# Side-chain chemistry of a minibinder against a Pseudomonas CheW-like protein

A helical binder meeting a surface of strands and loops has a mixed chemical problem to solve. It must cover nonpolar side chains while compensating any backbone groups and charges that it takes away from water. Here that surface belongs to a CheW-like domain-containing protein from Pseudomonas, and the binder is a three-helix minibinder of 65 residues. All structures and binding outcomes below are computed, and none has been measured.

Target sequence: MNRSSARSAAQQRDALYLLFRMGDDRYALAAKDIVAILPLPPLKQVAEAPHWVAGLFSYRGQVLPVLDLSARAFARPAELRTSTRLVLVHYRQQQDADEPLLTVGLILERVSETRRINDAAFSASPMAGQPEYLGAVQPAADGVLQKITVEQLLDADLRAFLLGENAAQVRSDA

Starting binder sequence: PSEEEKLYNELALETIEEISKQKGGKQVTFEDVNKYFAKKGKLSKDEQELLIYTIIAFDKILEQQ

Folding the sequences together gives this model.
Amino acid sequence: MNRSSARSAAQQRDALYLLFRMGDDRYALAAKDIVAILPLPPLKQVAEAPHWVAGLFSYRGQVLPVLDLSARAFARPAELRTSTRLVLVHYRQQQDADEPLLTVGLILERVSETRRINDAAFSASPMAGQPEYLGAVQPAADGVLQKITVEQLLDADLRAFLLGENAAQVRSDA
Amino acid sequence: PSEEEKLYNELALETIEEISKQKGGKQVTFEDVNKYFAKKGKLSKDEQELLIYTIIAFDKILEQQ
């Protein structure tokens, strides 16, 4: 029996998510967006960056920006625990084949489990004023689960600052 | 747990065991797991999901030690 065939049929109904926390609240990151999950390494400083830009990381010959989501969303630096991870995600502003697939690092806290979730169960957040990268929500046994919308992590200005051709966000004499 | 979750968990443990064999039975690390999947090149959807299950299964094994 081919286990891959049975698995493929089941996957078409739900999507796999990586769960993590910011503070006491639960969040979900789609597995399809994830490149790698690593222990948090030392990062190179970035001059004149927002405080939630944690630094630069060299991965497989590429230099990548790393963001601290807890610092960004809640002005609270991520706690450095054994469950704190550097999670590399595919970032794509648009779905055009012409745009290169970029990689961005996220510092995520309490990365401890996966959950297969029906995407249709997510609905718009009832809370006003949420940043666009904090997306749809659903109830769960252990509280409200909120999706991370990776394509909304960076607006055009932040994208130019962090990933653009201008060297201002990457300086050799930081 | 669903039949799919049972399958993924079984494959994750088999993957960890395979990595251990490649290291001659030495302790597996996060780097080993990530390298195992990185050597495959561009991962299919199924392989990306297996990577995630494997990391989480590995974390649970470390907690029990």

Each trial makes one or more swaps in the binder and is compared with the working design, the best variant up to that point.

## Trial 1: p.Asp46Tyr

In the p.Asp46Tyr variant, the binder's predicted hold on the target is stronger. Asp46, in the binder's third helix, forms a salt bridge with target Arg7. The tyrosine gives up that charge pair without finding a steady partner, and the binder shifts on the target. The new placement may account for the gain, but the residue's own contacts do not explain it. The swap is carried forward.

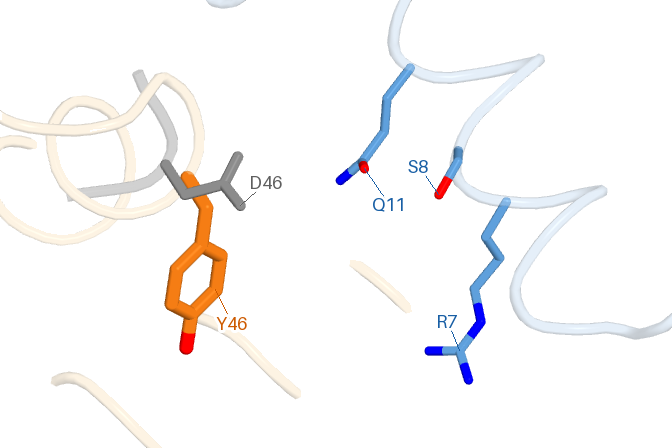
The p.Asp46Tyr swap, with the old side chain in gray, the new one in orange, and target Arg7, Ser8 and Gln11 in blue. Throughout, dashed lines are the polar contacts of just the one model drawn; only those that persist from model to model count as bonds in the text.

## Trial 2: p.Gln48His

The model suggests that p.Gln48His leaves affinity higher than before. Gln48, also in the binder's third helix, hydrogen-bonds to the backbone of target Ala31 and Ile34, whereas the histidine only grazes those residues and Lys32.

Elsewhere, binder Phe30 settles against target Leu38, and binder Glu31 gains packing and a hydrogen bond with target Tyr59, although binder Glu4 stops resting on target Arg116. The benefit may therefore come from how the whole binder sits. His48 joins the working design.

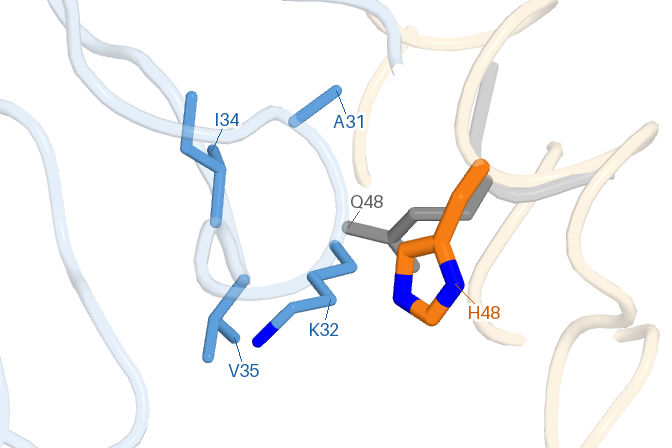
The p.Gln48His swap beside target Ala31, Lys32, Ile34 and Val35.

## Trial 3: p.Glu5Asp

Binding is modelled for p.Glu5Asp, which hurts it. Glu5, in the binder's first helix, has no lasting target contact, while the shorter aspartate forms a salt bridge with target Arg116. Binder Glu4 also leans on that arginine again, and binder Lys45 moves away from it.

These changes look favorable, but binder Phe30 loses target Leu38, which may offset them. An added salt bridge does not guarantee a better design. Glu5 stays.

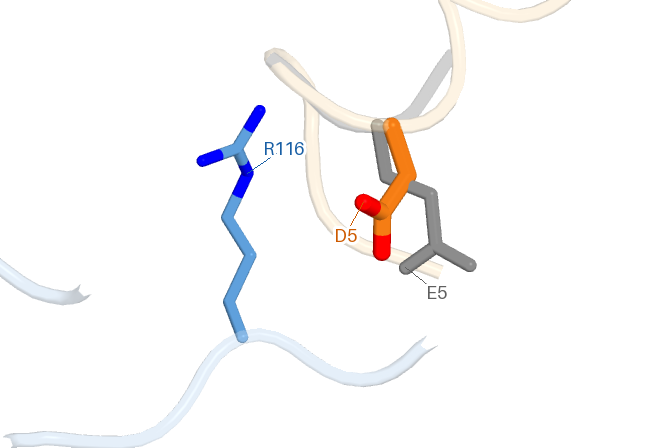
The p.Glu5Asp swap with target Arg116.

## Trial 4: p.Glu49Gln

Following p.Glu49Gln, the complex shows severely impaired binding in the prediction. Glu49, in the binder's third helix, lies against target Leu16 and forms a salt bridge with target Arg116. With glutamine, the binder cannot be placed reliably, so its new contacts are unknown. Glutamine has nearly the same shape but no charge, which suggests that the charge matters greatly here. The working design keeps Glu49.

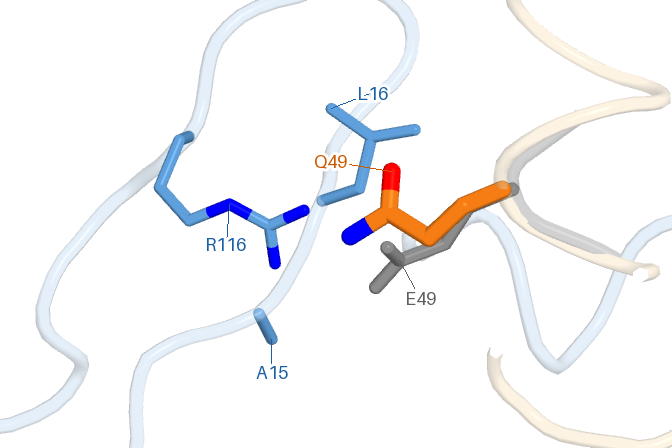
The p.Glu49Gln variant laid onto the earlier design's pose, with target Ala15, Leu16 and Arg116.

## Trial 5: p.Lys35Glu/p.Ile56Leu

The predicted affinity of the p.Lys35Glu/p.Ile56Leu variant appears far higher than that of the working design. In the binder's second helix, Lys35 brushes target Arg60, another positive residue, and glutamate turns that encounter into a salt bridge. In the third helix, binder Ile56 touches target Leu18 and Ser112, while leucine retains only Ser112.

Binder Asn34 now meets target Leu38, binder Ala38 meets target Arg60, and binder His48 hydrogen-bonds to the backbone of target Ala31. The contacts that binder Phe30 and Glu31 gained in trial 2 disappear. Charge reversal is a plausible explanation, but neither swap is tested alone, so the credit cannot be divided. Both are carried forward.

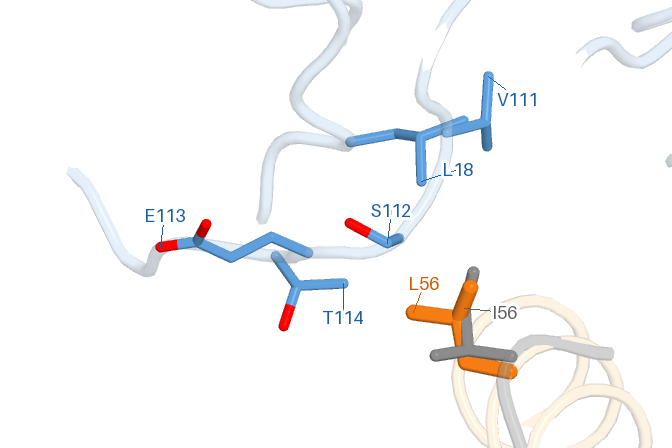
The p.Ile56Leu swap among target Leu18, Val111, Ser112, Glu113 and Thr114.

## Trial 6: p.Glu49Ile/p.Tyr53Thr

In the p.Glu49Ile/p.Tyr53Thr variant, the binder's computed hold is far weaker. Binder Glu49 and Tyr53 sit a helical turn apart and both cover target Leu16. The glutamate also pairs with target Arg116, and the tyrosine hydrogen-bonds to target Thr114.

No trustworthy arrangement emerges for the variant. Isoleucine has no charge, threonine lacks tyrosine's reach, and both branch near the backbone, which tends to suit helices poorly. Losing the charge could be enough, as in trial 4, so the importance of Tyr53 remains unresolved. Neither swap is kept.

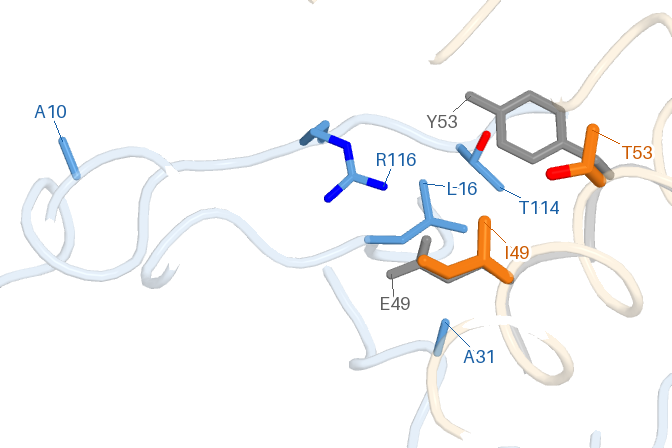
The p.Glu49Ile/p.Tyr53Thr swaps near target Leu16, Thr114 and Arg116.

## Trial 7: p.Tyr46Asp

The model suggests that p.Tyr46Asp, a return to the starting residue, leaves affinity lower than before. In the working design, binder Tyr46 now rests against Ala6 and Arg7 in the target's N-terminal helix. Aspartate holds neither and does not recover its original salt bridge.

Binder Lys45 also lets go of target Ala10, and binder Tyr53 loses its hydrogen bond to target Thr114. A broad ring seems more useful here than a complementary charge. Tyr46 remains.

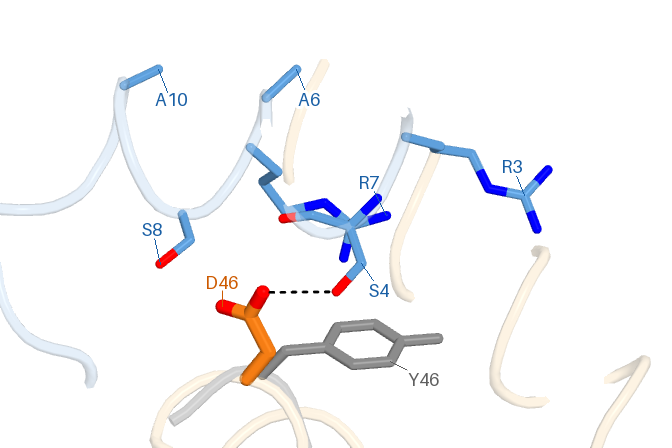
The p.Tyr46Asp swap with target Arg3, Ala6, Arg7 and Ala10.

## Trial 8: p.Tyr46Ser

When binding is computed for p.Tyr46Ser, the swap hurts it. Serine keeps a hydroxyl group but loses the ring's contacts with target Ala6 and Arg7. Binder Leu7 parts from target Met1, and the hydrogen bond from binder Tyr53 goes again, although binder Ile52 gains target Ile34 and Ile37. Because a neutral residue also falls short, the missing ring probably matters more than aspartate's charge did. The swap is dropped.

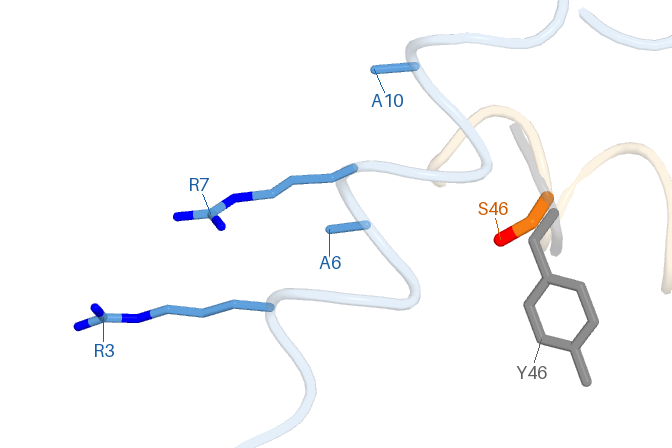
The p.Tyr46Ser swap beside target Arg3, Ala6, Arg7 and Ala10.

## Trial 9: p.Lys45Thr

Following p.Lys45Thr, predicted binding is about unchanged. Lys45, in the binder's third helix, hydrogen-bonds to the backbone of target Ala10, Gln12 and Asp14, but also brings its positive charge close to target Arg116. Threonine keeps only the lysine's packing against Ala10. Lost hydrogen bonds and relieved repulsion may roughly cancel, or both may count for little. The working design retains Lys45.

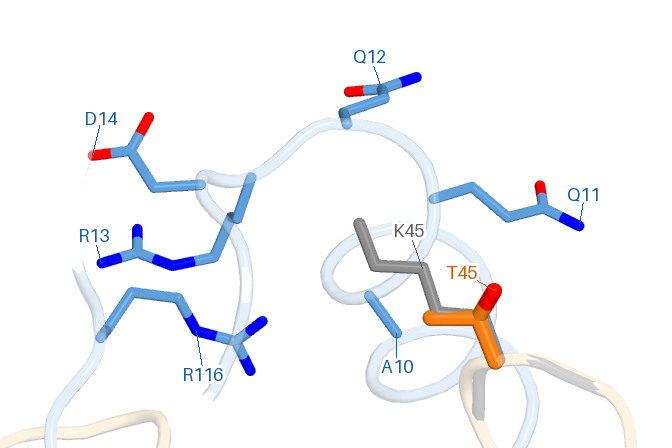
The p.Lys45Thr swap near target Ala10, Gln12, Asp14 and Arg116.

## Trial 10: p.Glu49Asp

Compared with the working design, the p.Glu49Asp variant seems to have far lower predicted affinity. Like glutamate, aspartate touches target Leu16 and pairs with target Arg116, so the local contacts do not explain the drop.

Binder Ile52 gains target Leu16 and Ile34, while binder Leu51 loses target Val35 and binder Tyr53 loses its hydrogen bond. Perhaps the shorter acid keeps its salt bridge only at a cost to the rest of the helix. Charge alone appears insufficient, and Glu49 stays.

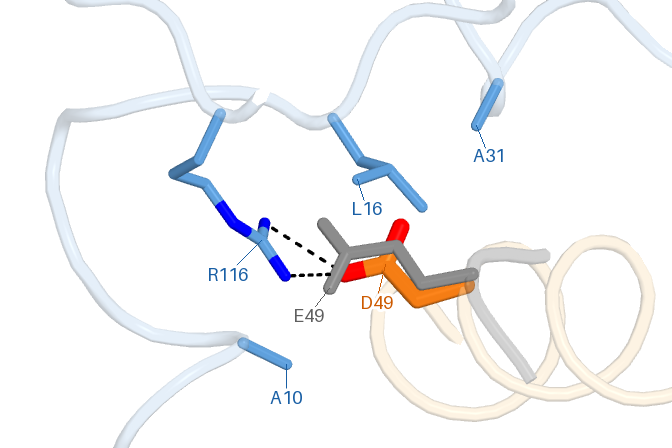
The p.Glu49Asp swap with target Ala10, Leu16, Ala31 and Arg116.

## Trial 11: p.Glu49Trp

In the p.Glu49Trp variant, the binder's modelled hold is much weaker. The large indole spreads over target Ala10, Ala15, Leu16 and Arg116, but cannot replace the salt bridge. Binder His48 loses its hydrogen bond to the backbone of target Lys32, and binder Leu51 leaves target Val35. Together, the swaps at position 49 suggest a need for both negative charge and glutamate's length, which added surface does not meet. Tryptophan is set aside.

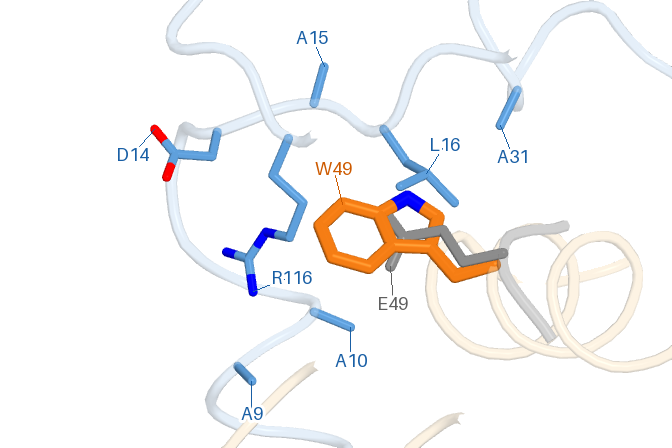
The p.Glu49Trp swap among target Ala10, Ala15, Leu16 and Arg116.

## Trial 12: p.His48Arg

The model suggests that p.His48Arg lowers affinity. By now, binder His48 nestles against target Ala31 and Lys32 and hydrogen-bonds to their backbone and that of Ile34. Arginine keeps the Lys32 packing and the Ile34 bond and adds a hydrogen bond to target His90, but gives up the rest. Binder Leu51 also loses target Val35. A compact ring probably fits this stretch of backbone better than a long, flexible chain. His48 is retained.

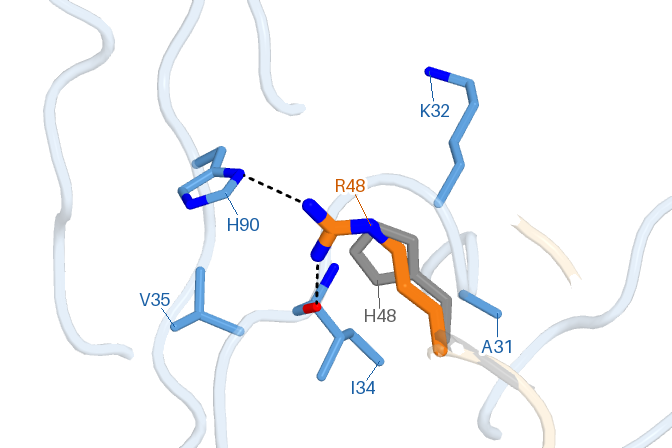
The p.His48Arg swap with target Ala31, Lys32, Ile34, Val35 and His90.

## Trial 13: p.Tyr46Met

Binding is estimated for p.Tyr46Met, which weakens it in the model. Methionine is sizeable and nonpolar, yet it finds no stable contact where tyrosine covers target Ala6 and Arg7. Binder Leu7 separates from target Met1 and Ala6, and binder Lys45 loses its bond to the backbone of target Ala10. Hydrophobicity alone seems inadequate, and the flat ring may help hold the target's N-terminal helix against the binder. Tyr46 stays.

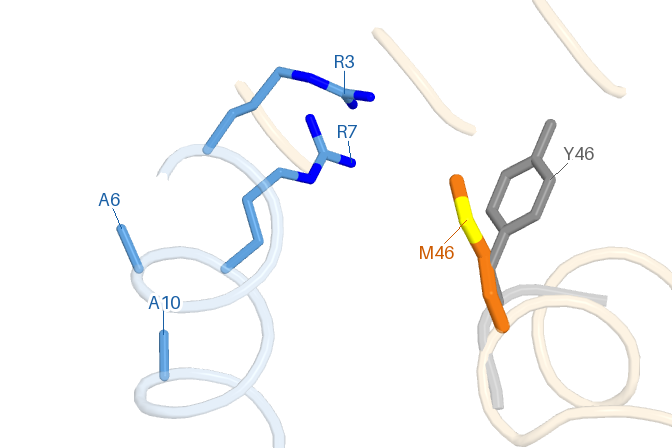
The p.Tyr46Met swap near target Arg3, Ala6, Arg7 and Ala10.

## Trial 14: p.Phe30Tyr/p.Leu51Ser

Following p.Phe30Tyr/p.Leu51Ser, the modelled complex shows impaired binding. At position 30 in the binder's second helix, tyrosine sits on target Pro39 as phenylalanine does. In the third helix, serine loses the contact that binder Leu51 makes with target Val35.

The binder shifts, its Leu7 leaving target Met1 and Ala6 and its Asn34 leaving target Ala36. Lost nonpolar cover at Val35 is a possible cause, but the added hydroxyl at position 30 cannot be excluded. Neither swap is carried forward.

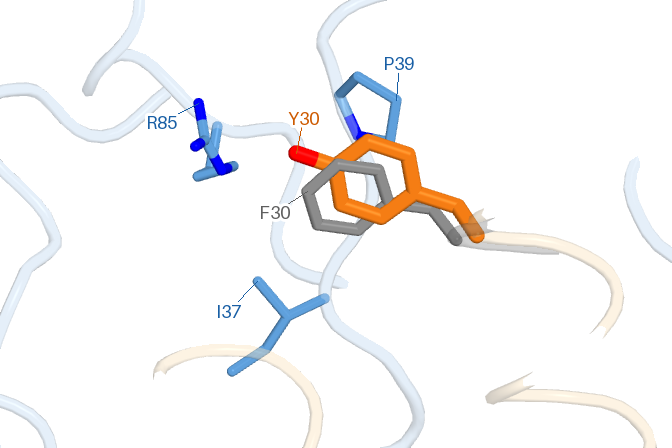
The p.Phe30Tyr swap beside target Ile37, Pro39 and Arg85.

## Trial 15: p.Asn34Ile

The computed affinity of the p.Asn34Ile variant appears far below that of the working design. Asn34, in the binder's second helix, touches target Ala36 and Leu38 and hydrogen-bonds to the backbone of Ile37 between them. Isoleucine keeps only Ala36, and binder Leu7 and Ala38 lose contacts too. A hydrocarbon side chain cannot hydrogen-bond, so it likely leaves this target strand without a needed polar partner. Asn34 remains.

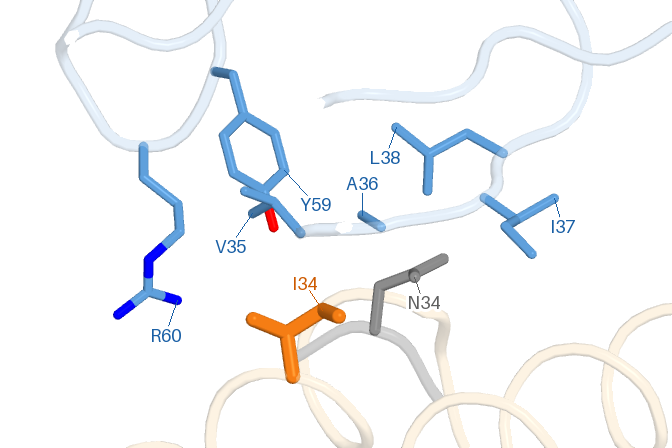
The p.Asn34Ile swap with target Ala36, Ile37, Leu38 and Arg60.

## Trial 16: p.His48Met

In the p.His48Met variant, the expected hold on the target is far weaker. Methionine still touches target Lys32 but makes none of histidine's backbone hydrogen bonds. Binder Glu35 loses its salt bridge with target Arg60, and binder Leu51 loses target Val35.

Arginine keeps some hydrogen bonding and costs less, which suggests that polarity matters here. Glutamine also bonds to this backbone yet ranks below histidine, so shape probably contributes as well. The working design keeps His48.

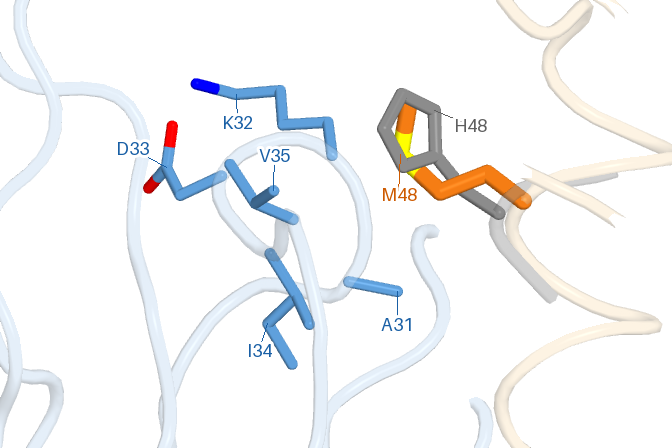
The p.His48Met swap along target Ala31, Lys32, Asp33, Ile34 and Val35.

## Trial 17: p.Leu51Trp

The model suggests that p.Leu51Trp leaves affinity far lower than before. Binder Leu51 contacts target Val35, and tryptophan extends that contact to Ile34 and Ala36. However, binder Asn34 loses its packing with target Ala36 and Leu38, and the salt bridge between binder Glu35 and target Arg60 breaks. The bulky ring may prop the second helix away from the target. The swap is not kept.

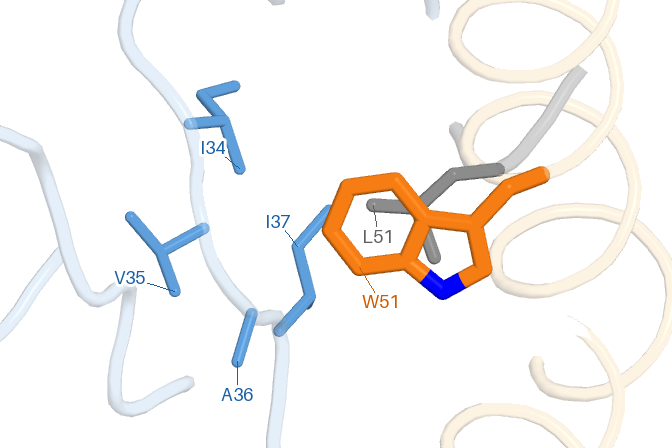
The p.Leu51Trp swap beside target Ile34, Val35, Ala36 and Ile37.

## What this target wants from a binder

The best design overall carries p.Lys35Glu/p.Asp46Tyr/p.Gln48His/p.Ile56Leu. Its predicted binding is far better than the start's, and its interface is modelled with confidence.

Final binder sequence: PSEEEKLYNELALETIEEISKQKGGKQVTFEDVNEYFAKKGKLSKYEHELLIYTILAFDKILEQQ

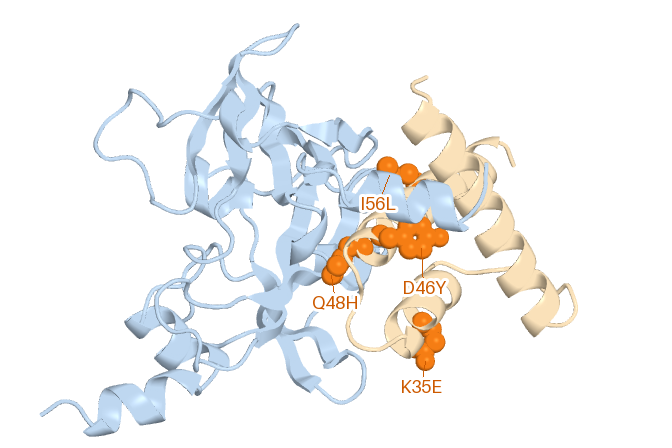
The whole final complex, with the target in pale blue, the binder in pale orange, and side chains that differ from the start as orange spheres.

The predictions favor an interface built around the binder's third helix. Position 49 needs glutamate's charge and reach toward target Arg116. Histidine does best at 48, against the backbone of target Ala31, Lys32 and Ile34, and tyrosine at 46, against target Ala6 and Arg7. Leucine suits position 51, over target Val35. Binder Ile52, Tyr53, Ile55 and Leu56 add packing, and binder Asp59 pairs with target Arg85, though none of these is tested alone. Position 45 accepts lysine or threonine.

In the binder's second helix, the predictions favor asparagine at 34, bonded to the backbone of target Ile37. They also favor glutamate at 35, facing target Arg60, at least together with leucine at 56.

They argue against neutralizing or shortening binder Glu49, shortening binder Glu5, removing the ring at 46, placing nonpolar side chains at 34 or 48, and putting tryptophan at 49 or 51. A new contact is best judged alongside what the rest of the binder gives up to make it.